# Reshaping a minibinder against CheD

The target is a probable chemoreceptor glutamine deamidase, CheD, from bacteria. The site is built mostly from loops, with hydrophobic side chains lying among polar and charged ones.

Target sequence: MQNIIDVNTGDVKVSCGGEVLRSLALGSCIAVVAYDPASGAGGIAHIMLPGMAPENARLSGTFYAEDAISNMLELFSEAGTDTGNLEVFLVGAANVLKRHDDTICEANINSVLKIMDEKGINVVSSFLGGTERKRVYLDTSSGSVFCSQGDDSDMITLRGPGQNADFVSYI

Starting minibinder, 68 residues: MKKYKVLMDEDGYVYVIDENGKVKEMDQDEFTEFIVENEKSSDNLEIPNKKHFKYEGKDITSFEVIFP

Predicted structure:
């Protein structure tokens, strides 16, 4: 059995130890899932808020998109990963509260995509939007990334034997 | 200054506790809106003392939220 590491709201984790990292409560939040196939390092940043933490609020930094992504990239750099090697997957930004305009979901998507573009980071695939809360898993032993939403236990593979491959249950 | 203690589990259930000990239950999306709304009326948000612990098999994140 593999160890499971929960990456909760505002957390950033990077592992090379063959663990399964997961984020279970992805409403308006975005999980930035990153994997380096060359080294086998993988990580998740569970982002609640767009943009950058206020200057005097550094203790809350990893709740914000810029700070969380910078922190995660620093952890990957310490593990010897070049940002050019990272494969990134974005999961979340569900409008669970069914707001009609100017949503936190949209703000988070725009912020994360802007950061990825500015840093030249390869976003391979995404599972964003809708109204159902999402969850995501990264198996660092294989580099598999899979997700689901709502009450549905069926998994969608974002990285693995191929996109749109048959689902594998990890529940 | 408004100060709250927050407990959040891995499933996104949130308890927000004000300075008088009054508890409000909400989900993570409602909590995010609570943060954003209060941040607009305050220049500086702080989230100190983040800790993780296990309670009844759940992974709990505890922290404070301060709107100066």
């Amino acid at each position: 059995m593999q160890n499971i590491i929960d990456v909760n709201t505002g957390d950033v984790k990077v592992s090379c130890g063959g663990e399964v990292l997961r984020s279970l409560a992805l409403g308006s939040c975005i999980a930035v899932v990153a994997y380096d196939p060359a080294s086998g390092a993988g990580g998740i940043a569970h982002i609640m808020l767009p943009g950058m933490a206020p200057e005097n609020a550094r203790l809350s930094g990893t709740f914000y998109a810029e700070d969380a992504i910078s922190n995660m990239l620093e952890l990957f750099s310490e593990a010897g990963t070049d940002t050019g090697n990272l494969e990134v997957f974005l999961v979340g930004a569900a409008n669970v509260l069914k707001r009609h305009d100017d949503t936190i979901c949209e703000a988070n998507i725009n912020s994360v995509l802007k950061i990825m573009d500015e840093k030249g980071i390869n976003v391979v695939s995404s599972f964003l939007g809708g109204t159902e809360r999402k969850r995501v898993y990264l198996d660092t032993s294989s580099g598999s990334v899979f997700c689901s939403q709502g009450d549905d236990s069926d998994m969608i593979t974002l990285r693995g034997p191929g996109q749109n491959a048959d689902f594998v249950s990890y529940i | 200054m408004k100060k709250y203690k927050v407990l959040m589990d891995e499933d996104g259930y949130v308890y927000v506790i004000d300075e008088n000990g009054k508890v409000k239950e909400m989900d993570q999306d409602e909590f995010t809106e609570f943060i954003v709304e209060n941040e607009k009326s305050s220049d500086n948000l702080e989230i100190p003392n983040k800790k993780h612990f296990k309670y009844e098999g759940k992974d709990i994140t505890s922290f404070e939220v301060i709107f100066p």

The binder's first helix lies against target Met48, Leu97 and Ile104, near target Arg99 and Arg133, while later segments meet the target loop around Asn56 and Phe63. All structures and outcomes here are computed, and none has been checked by experiment. Substituted residues are always the binder's, and their partners are marked as the target's.

## Mutant 1

The substitutions are Glu33 to Tyr, Leu45 to Val and Phe63 to Leu. Glu33 rests on target Leu97 and pairs with target Arg99, Leu45 grazes the target, and binder Phe63 meets target Phe63.

Predicted affinity is essentially unchanged, so the starting design remains the current lead. Tyr33 trades the salt bridge for broader packing and a hydrogen bond to target Asp102, while Leu63 makes little contact. Gains and losses may cancel.

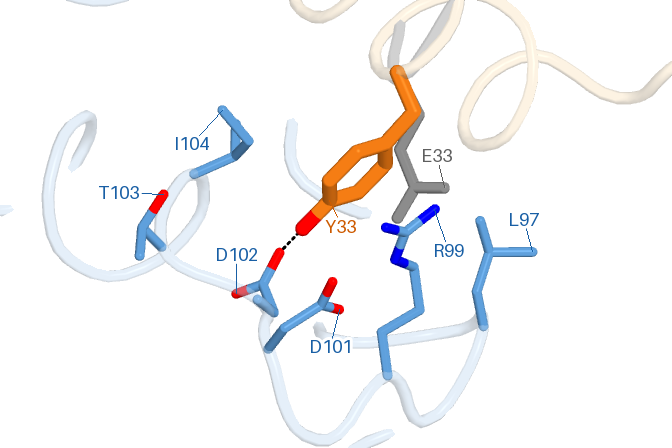
Glu33 to Tyr near target Leu97, Arg99 and Asp102, with the old side chain gray, the new one orange and target residues blue. Each close-up shows one of several predicted models, with close polar atoms joined by dashes; the text goes by what most predictions agree on, which may be fewer bonds.

## Mutant 2

This mutant combines Met8 to Ile, Glu10 to Asp and Asn44 to Gly. Met8 leans on target Thr9, Glu10 skims the site's edge, and Asn44 hydrogen-bonds to target Asn56.

The predicted loss is large. Ile8 and Gly44 hardly reach their partners, and Asp10 sits near the like charge of target Asp6. Lost contact and repulsion could both contribute.

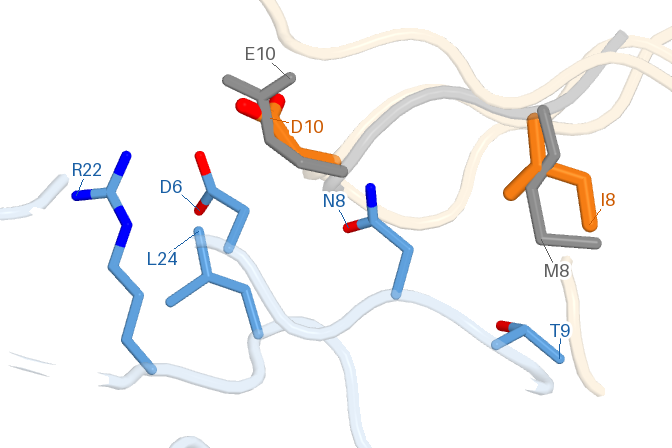
Glu10 to Asp and Met8 to Ile, with target Asp6, Thr9 and Arg22.

## Mutant 3

Phe31 to Leu alters a helix residue that lies against target Met48.

The mutant performs about as well as the current lead in silico and is not kept. Leu31 still contacts target Met48, suggesting that an aliphatic side chain can stand in for the ring.

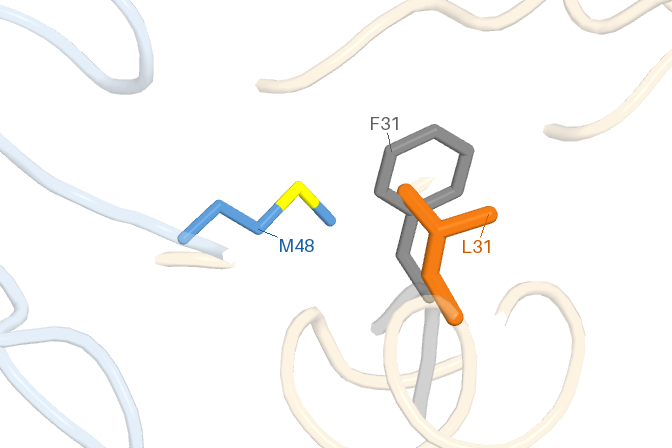
Phe31 to Leu beside target Met48.

## Mutant 4

Next come Gly12 to Asp, Glu30 to Lys and Ile47 to Glu. Gly12 brushes target Ala25, Glu30 contacts target Leu97, and Ile47 sits on target Ser60 and Phe63.

Predicted affinity is far lower, and the binder cannot be placed reliably. Crowding at position 12, the charge reversal at 30 or a carboxylate against target Phe63 might each be responsible.

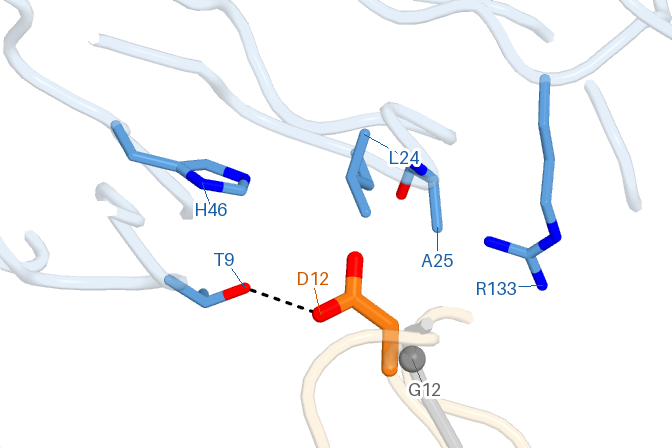
Gly12 to Asp, with target Leu24, Ala25 and Arg133.

## Mutant 5

Glu10 to Lys accompanies Phe31 to Tyr and Ile47 to Val. Glu10 lies loosely by target Asp6 and Arg22, Phe31 covers target Met48, and Ile47 reaches target Ser60 and Phe63.

The mutant underperforms badly in silico. Lys10 brings positive charge near target Arg22, Val47 loses target Phe63, and hydrogen bonds to target Asn8 and Asp11 disappear elsewhere. Tyr31 keeps its contact, making the other substitutions likelier causes.

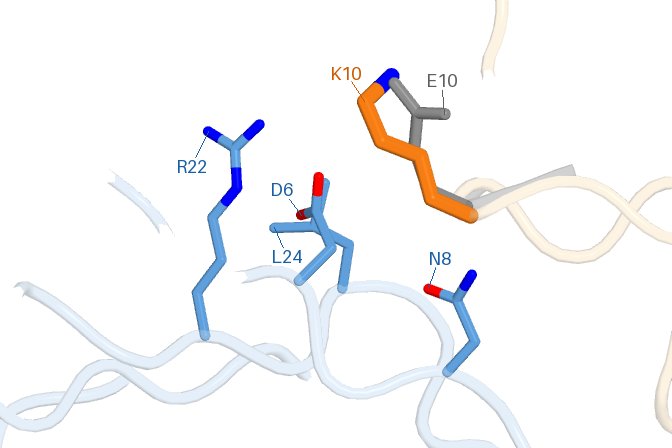
Glu10 to Lys among target Asp6, Arg22 and Leu24.

## Mutant 6

Pro68 to Gln changes the C-terminal residue, which has no lasting contact with the target.

Predicted affinity is higher, and this becomes the current lead. Gln68 also stays clear of the target, and Gln28 and Ile47 actually lose some packing, so the contacts do not explain the gain. An indirect effect through the binder's last strand is possible.

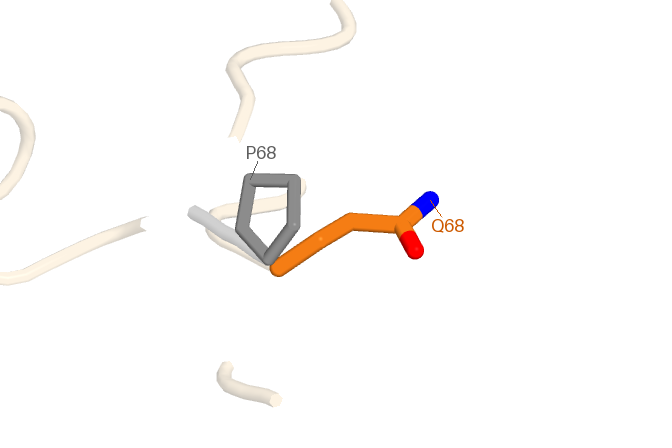
Pro68 to Gln, with no target residue near enough to draw.

## Mutant 7

Onto the Gln68 design go Thr32 to Lys, Leu45 to Asp and Asn49 to Tyr. Thr32 nestles against target Met48 and Ile104. Leu45 now bonds backbone to backbone with target Arg58 and touches target Leu59, while Asn49 grazes target Ser60.

The combination is predicted to destabilize the complex severely, leaving no trustworthy binding geometry. Plausibly, Lys32 and Asp45 force charges onto hydrophobic surfaces, where shedding water is costly.

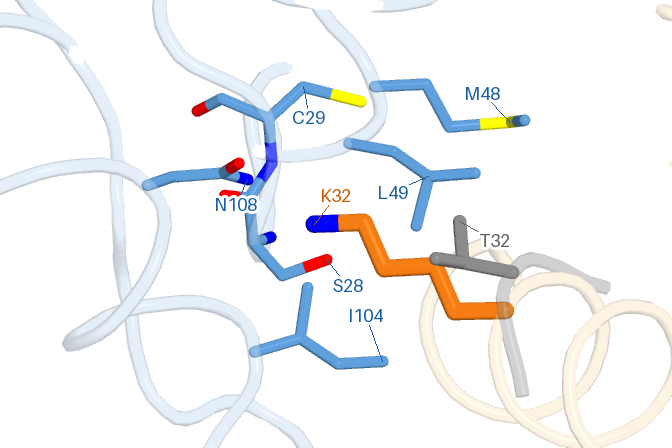
Thr32 to Lys, overlaid on the earlier design's pose, with target Met48 and Ile104.

## Mutant 8

The substitutions are Glu10 to Asn, Lys50 to Met and Thr61 to Ser. In the current lead, Glu10 pairs with target Arg22 but lies close to target Asp6. Lys50 forms a salt bridge with target Asp11 and rests on target Ser60 and Phe63, and Thr61 hydrogen-bonds to target Asn8.

The result is a predicted gain, and all three are carried forward. Asn10 hydrogen-bonds to target Asp6, Met50 keeps the packing and a backbone bond to target Ser60 without the salt bridge, and Ser61 makes only slight contact. Relief of repulsion at position 10 is an attractive explanation, though no mutant isolates it.

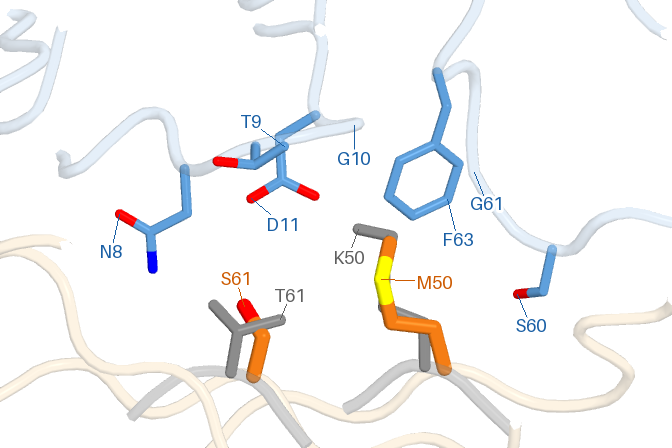
Lys50 to Met and Thr61 to Ser, with target Asn8, Asp11, Ser60 and Phe63.

## Mutant 9

Glu33 to Tyr returns, with Ser42 to Pro and Asp43 to Lys. Glu33 engages target Leu97 and Arg99, Ser42 has no regular partner, and the Asp43 backbone bonds to target Asn56.

Predicted affinity is lower. Tyr33 makes the same contacts as in mutant 1, but Lys43 and Asn44 lose hydrogen bonds to target Asn56. That points tentatively to positions 42 and 43.

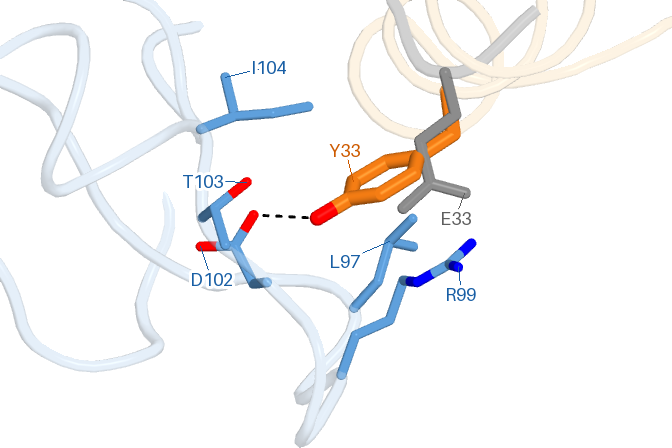
Glu33 to Tyr, with target Leu97, Arg99, Asp102 and Ile104.

## Mutant 10

Here Asp29 to Lys joins Asp43 to Ser and Asn44 to Met. Asp29, on the helix, fits against target Gly27, Val96 and Leu97, hydrogen-bonds to target Ser28 and pairs with target Arg133. Asp43 and Asn44 hold the target loop at Asn56.

A large predicted loss follows, with no dependable placement of the binder. Lysine would probably fit poorly in the aspartate's niche and repel target Arg133, although the other substitutions may add to the damage.

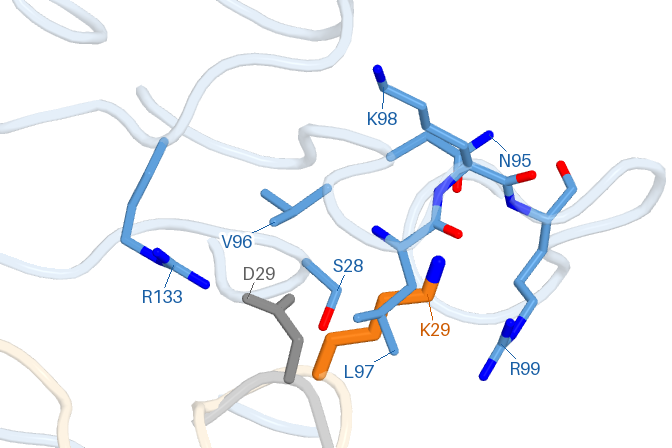
Asp29 to Lys, overlaid on the earlier design's pose, near target Ser28, Leu97 and Arg133.

## Mutant 11

This mutant carries Asp29 to Gly, Glu39 to Arg and Met50 to Phe. Asp29 links target Ser28 and Arg133, Glu39 hydrogen-bonds to target Tyr64, and Met50 lies on target Ser60 and Phe63.

It underperforms by a wide margin in silico. Gly29 gives up the polar network, and neighbouring Gln28 loses its hydrogen bonds too. Arg39 retains target Tyr64, while Phe50 exchanges target Ser60 for target Asp11. Removing the aspartate seems the likeliest cause.

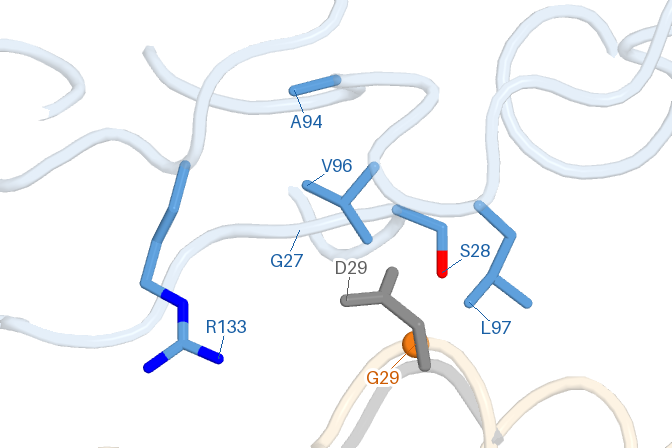
Asp29 to Gly, with target Ser28, Val96, Leu97 and Arg133.

## Mutant 12

Gln28 to Asp is made alone. This helix glutamine hydrogen-bonds to target Thr9, His46 and the Ala25 backbone, and touches target Cys29.

Predicted affinity holds about level, and the current lead stays. Asp28 abandons those contacts for a salt bridge with target Arg133, which apparently compensates.

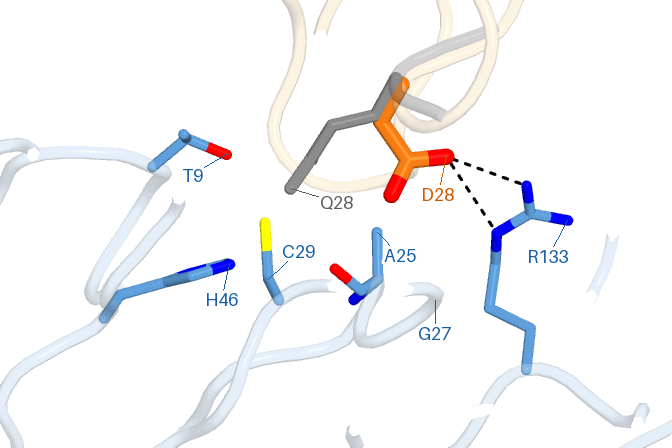
Gln28 to Asp among target Thr9, Ala25, His46 and Arg133.

## Mutant 13

Ser42 to Pro now appears by itself, at a loop position without persistent target contact.

It is predicted to destabilize the complex. Pro42 gains no partner, and nearby Asn44 loses its hold on target Asn56 and Ala57. Proline's restricted backbone probably distorts this segment, which could also account for mutant 9.

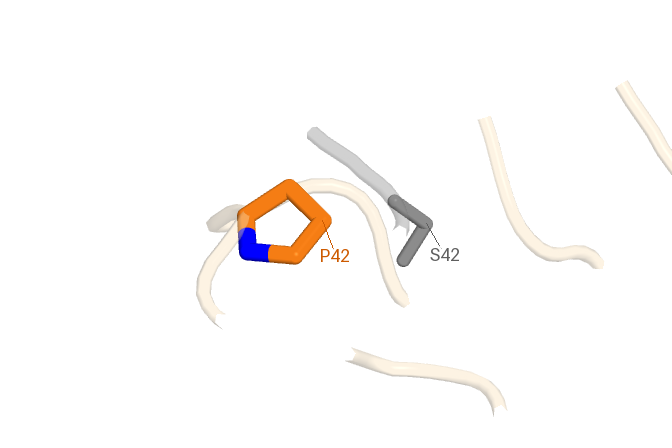
Ser42 to Pro, with the old binder overlaid on the new pose and no target residue near enough to draw.

## Mutant 14

The substitutions are Asn10 to Glu, Asp27 to Lys and Met50 to Ala. Asn10 bonds to target Asp6, Asp27 pairs with target Arg133, and Met50 covers target Ser60 and Phe63.

Predicted affinity is much lower, and no convincing complex emerges. Each change is suspect: Glu10 restores an acid near target Asp6, Lys27 would face target Arg133, and Ala50 offers little packing surface.

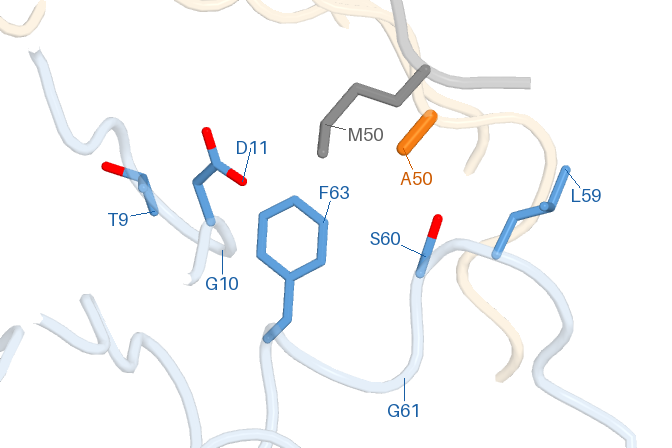
Met50 to Ala, with target Asp11, Ser60 and Phe63.

## Mutant 15

Glu33 to Tyr is tested alone, replacing the glutamate that contacts target Leu97 and pairs with target Arg99.

There is no clear predicted gain or loss, so Glu33 stays. Tyr33 lies against target Leu97, Arg99 and Ile104 and hydrogen-bonds to target Asp102. These contacts seem worth about as much as the salt bridge, consistent with mutant 1.

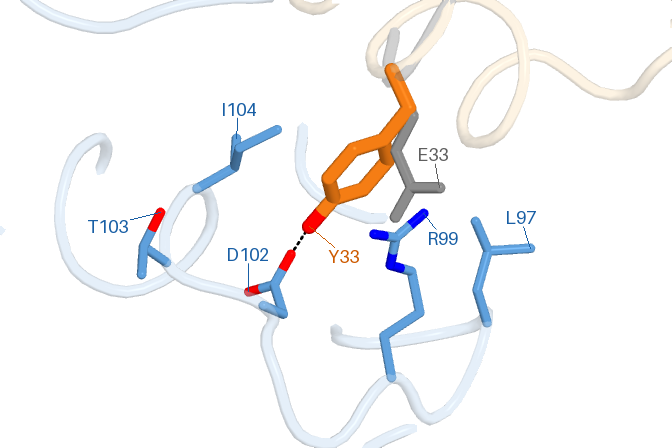
Glu33 to Tyr beside target Leu97, Arg99, Asp102 and Ile104.

## Mutant 16

Glu30 to Gln comes with Glu39 to Asp and Asp43 to Glu. Glu30 rests on target Leu97, Glu39 bonds to target Tyr64, and the Asp43 backbone bonds to target Asn56.

The mutant roughly matches the current lead in silico and is not adopted. Gln30 preserves the packing, while Asp39 and Glu43 lose their hydrogen bonds, suggesting that those bonds contribute little.

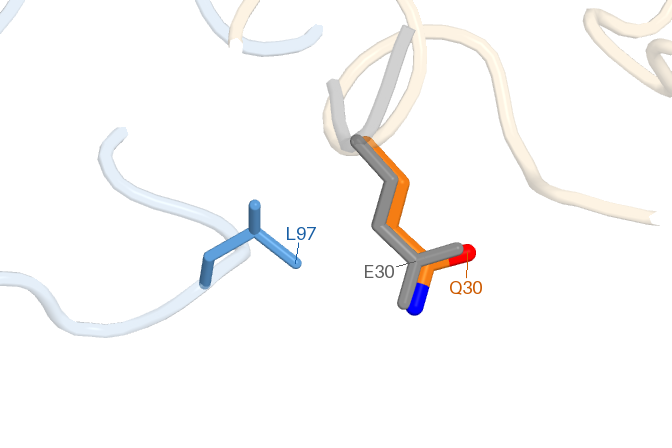
Glu30 to Gln beside target Leu97.

## The final design and what CheD wants

The best design is mutant 8, carrying Glu10 to Asn, Lys50 to Met, Thr61 to Ser and Pro68 to Gln. Its predicted affinity is far higher than the starting design's, and its interface is modelled with confidence.

Final sequence: MKKYKVLMDNDGYVYVIDENGKVKEMDQDEFTEFIVENEKSSDNLEIPNMKHFKYEGKDISSFEVIFQ

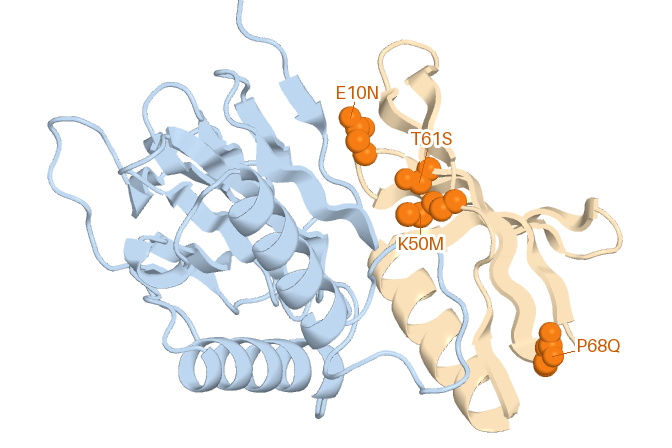
The final complex, with the target pale blue, the binder pale orange and side chains that differ from the start as orange spheres.

The predictions favor an acidic start to the binder's helix, with Asp29 engaging target Ser28 and Arg133 and Asp27 sharing that arginine. Every mutant that replaces either shows a large predicted loss, though always alongside other substitutions. Further along, Phe31, Thr32 and Ile35 supply uncharged packing against target Met48. There is latitude for Gln or Asp at position 28, Phe or Leu at 31, and Glu or Tyr at 33.

Binder residues 43 to 50 hold the target loop from Asn56 to Phe63, largely through backbone hydrogen bonds. Here the predictions favor Asn44 and sizeable hydrophobic side chains such as Leu45, Ile47 and Met50. At position 10, between the opposite charges of target Asp6 and Arg22, neutral asparagine appears best suited. Gln68 is favored too, for reasons the contacts leave open.

The clearest single thing to avoid is proline at position 42. On the less direct evidence of combined substitutions, the predictions also disfavor lysine facing target Arg133, charges at packing positions 32, 45 and 47, and cutting interface side chains back to glycine or alanine.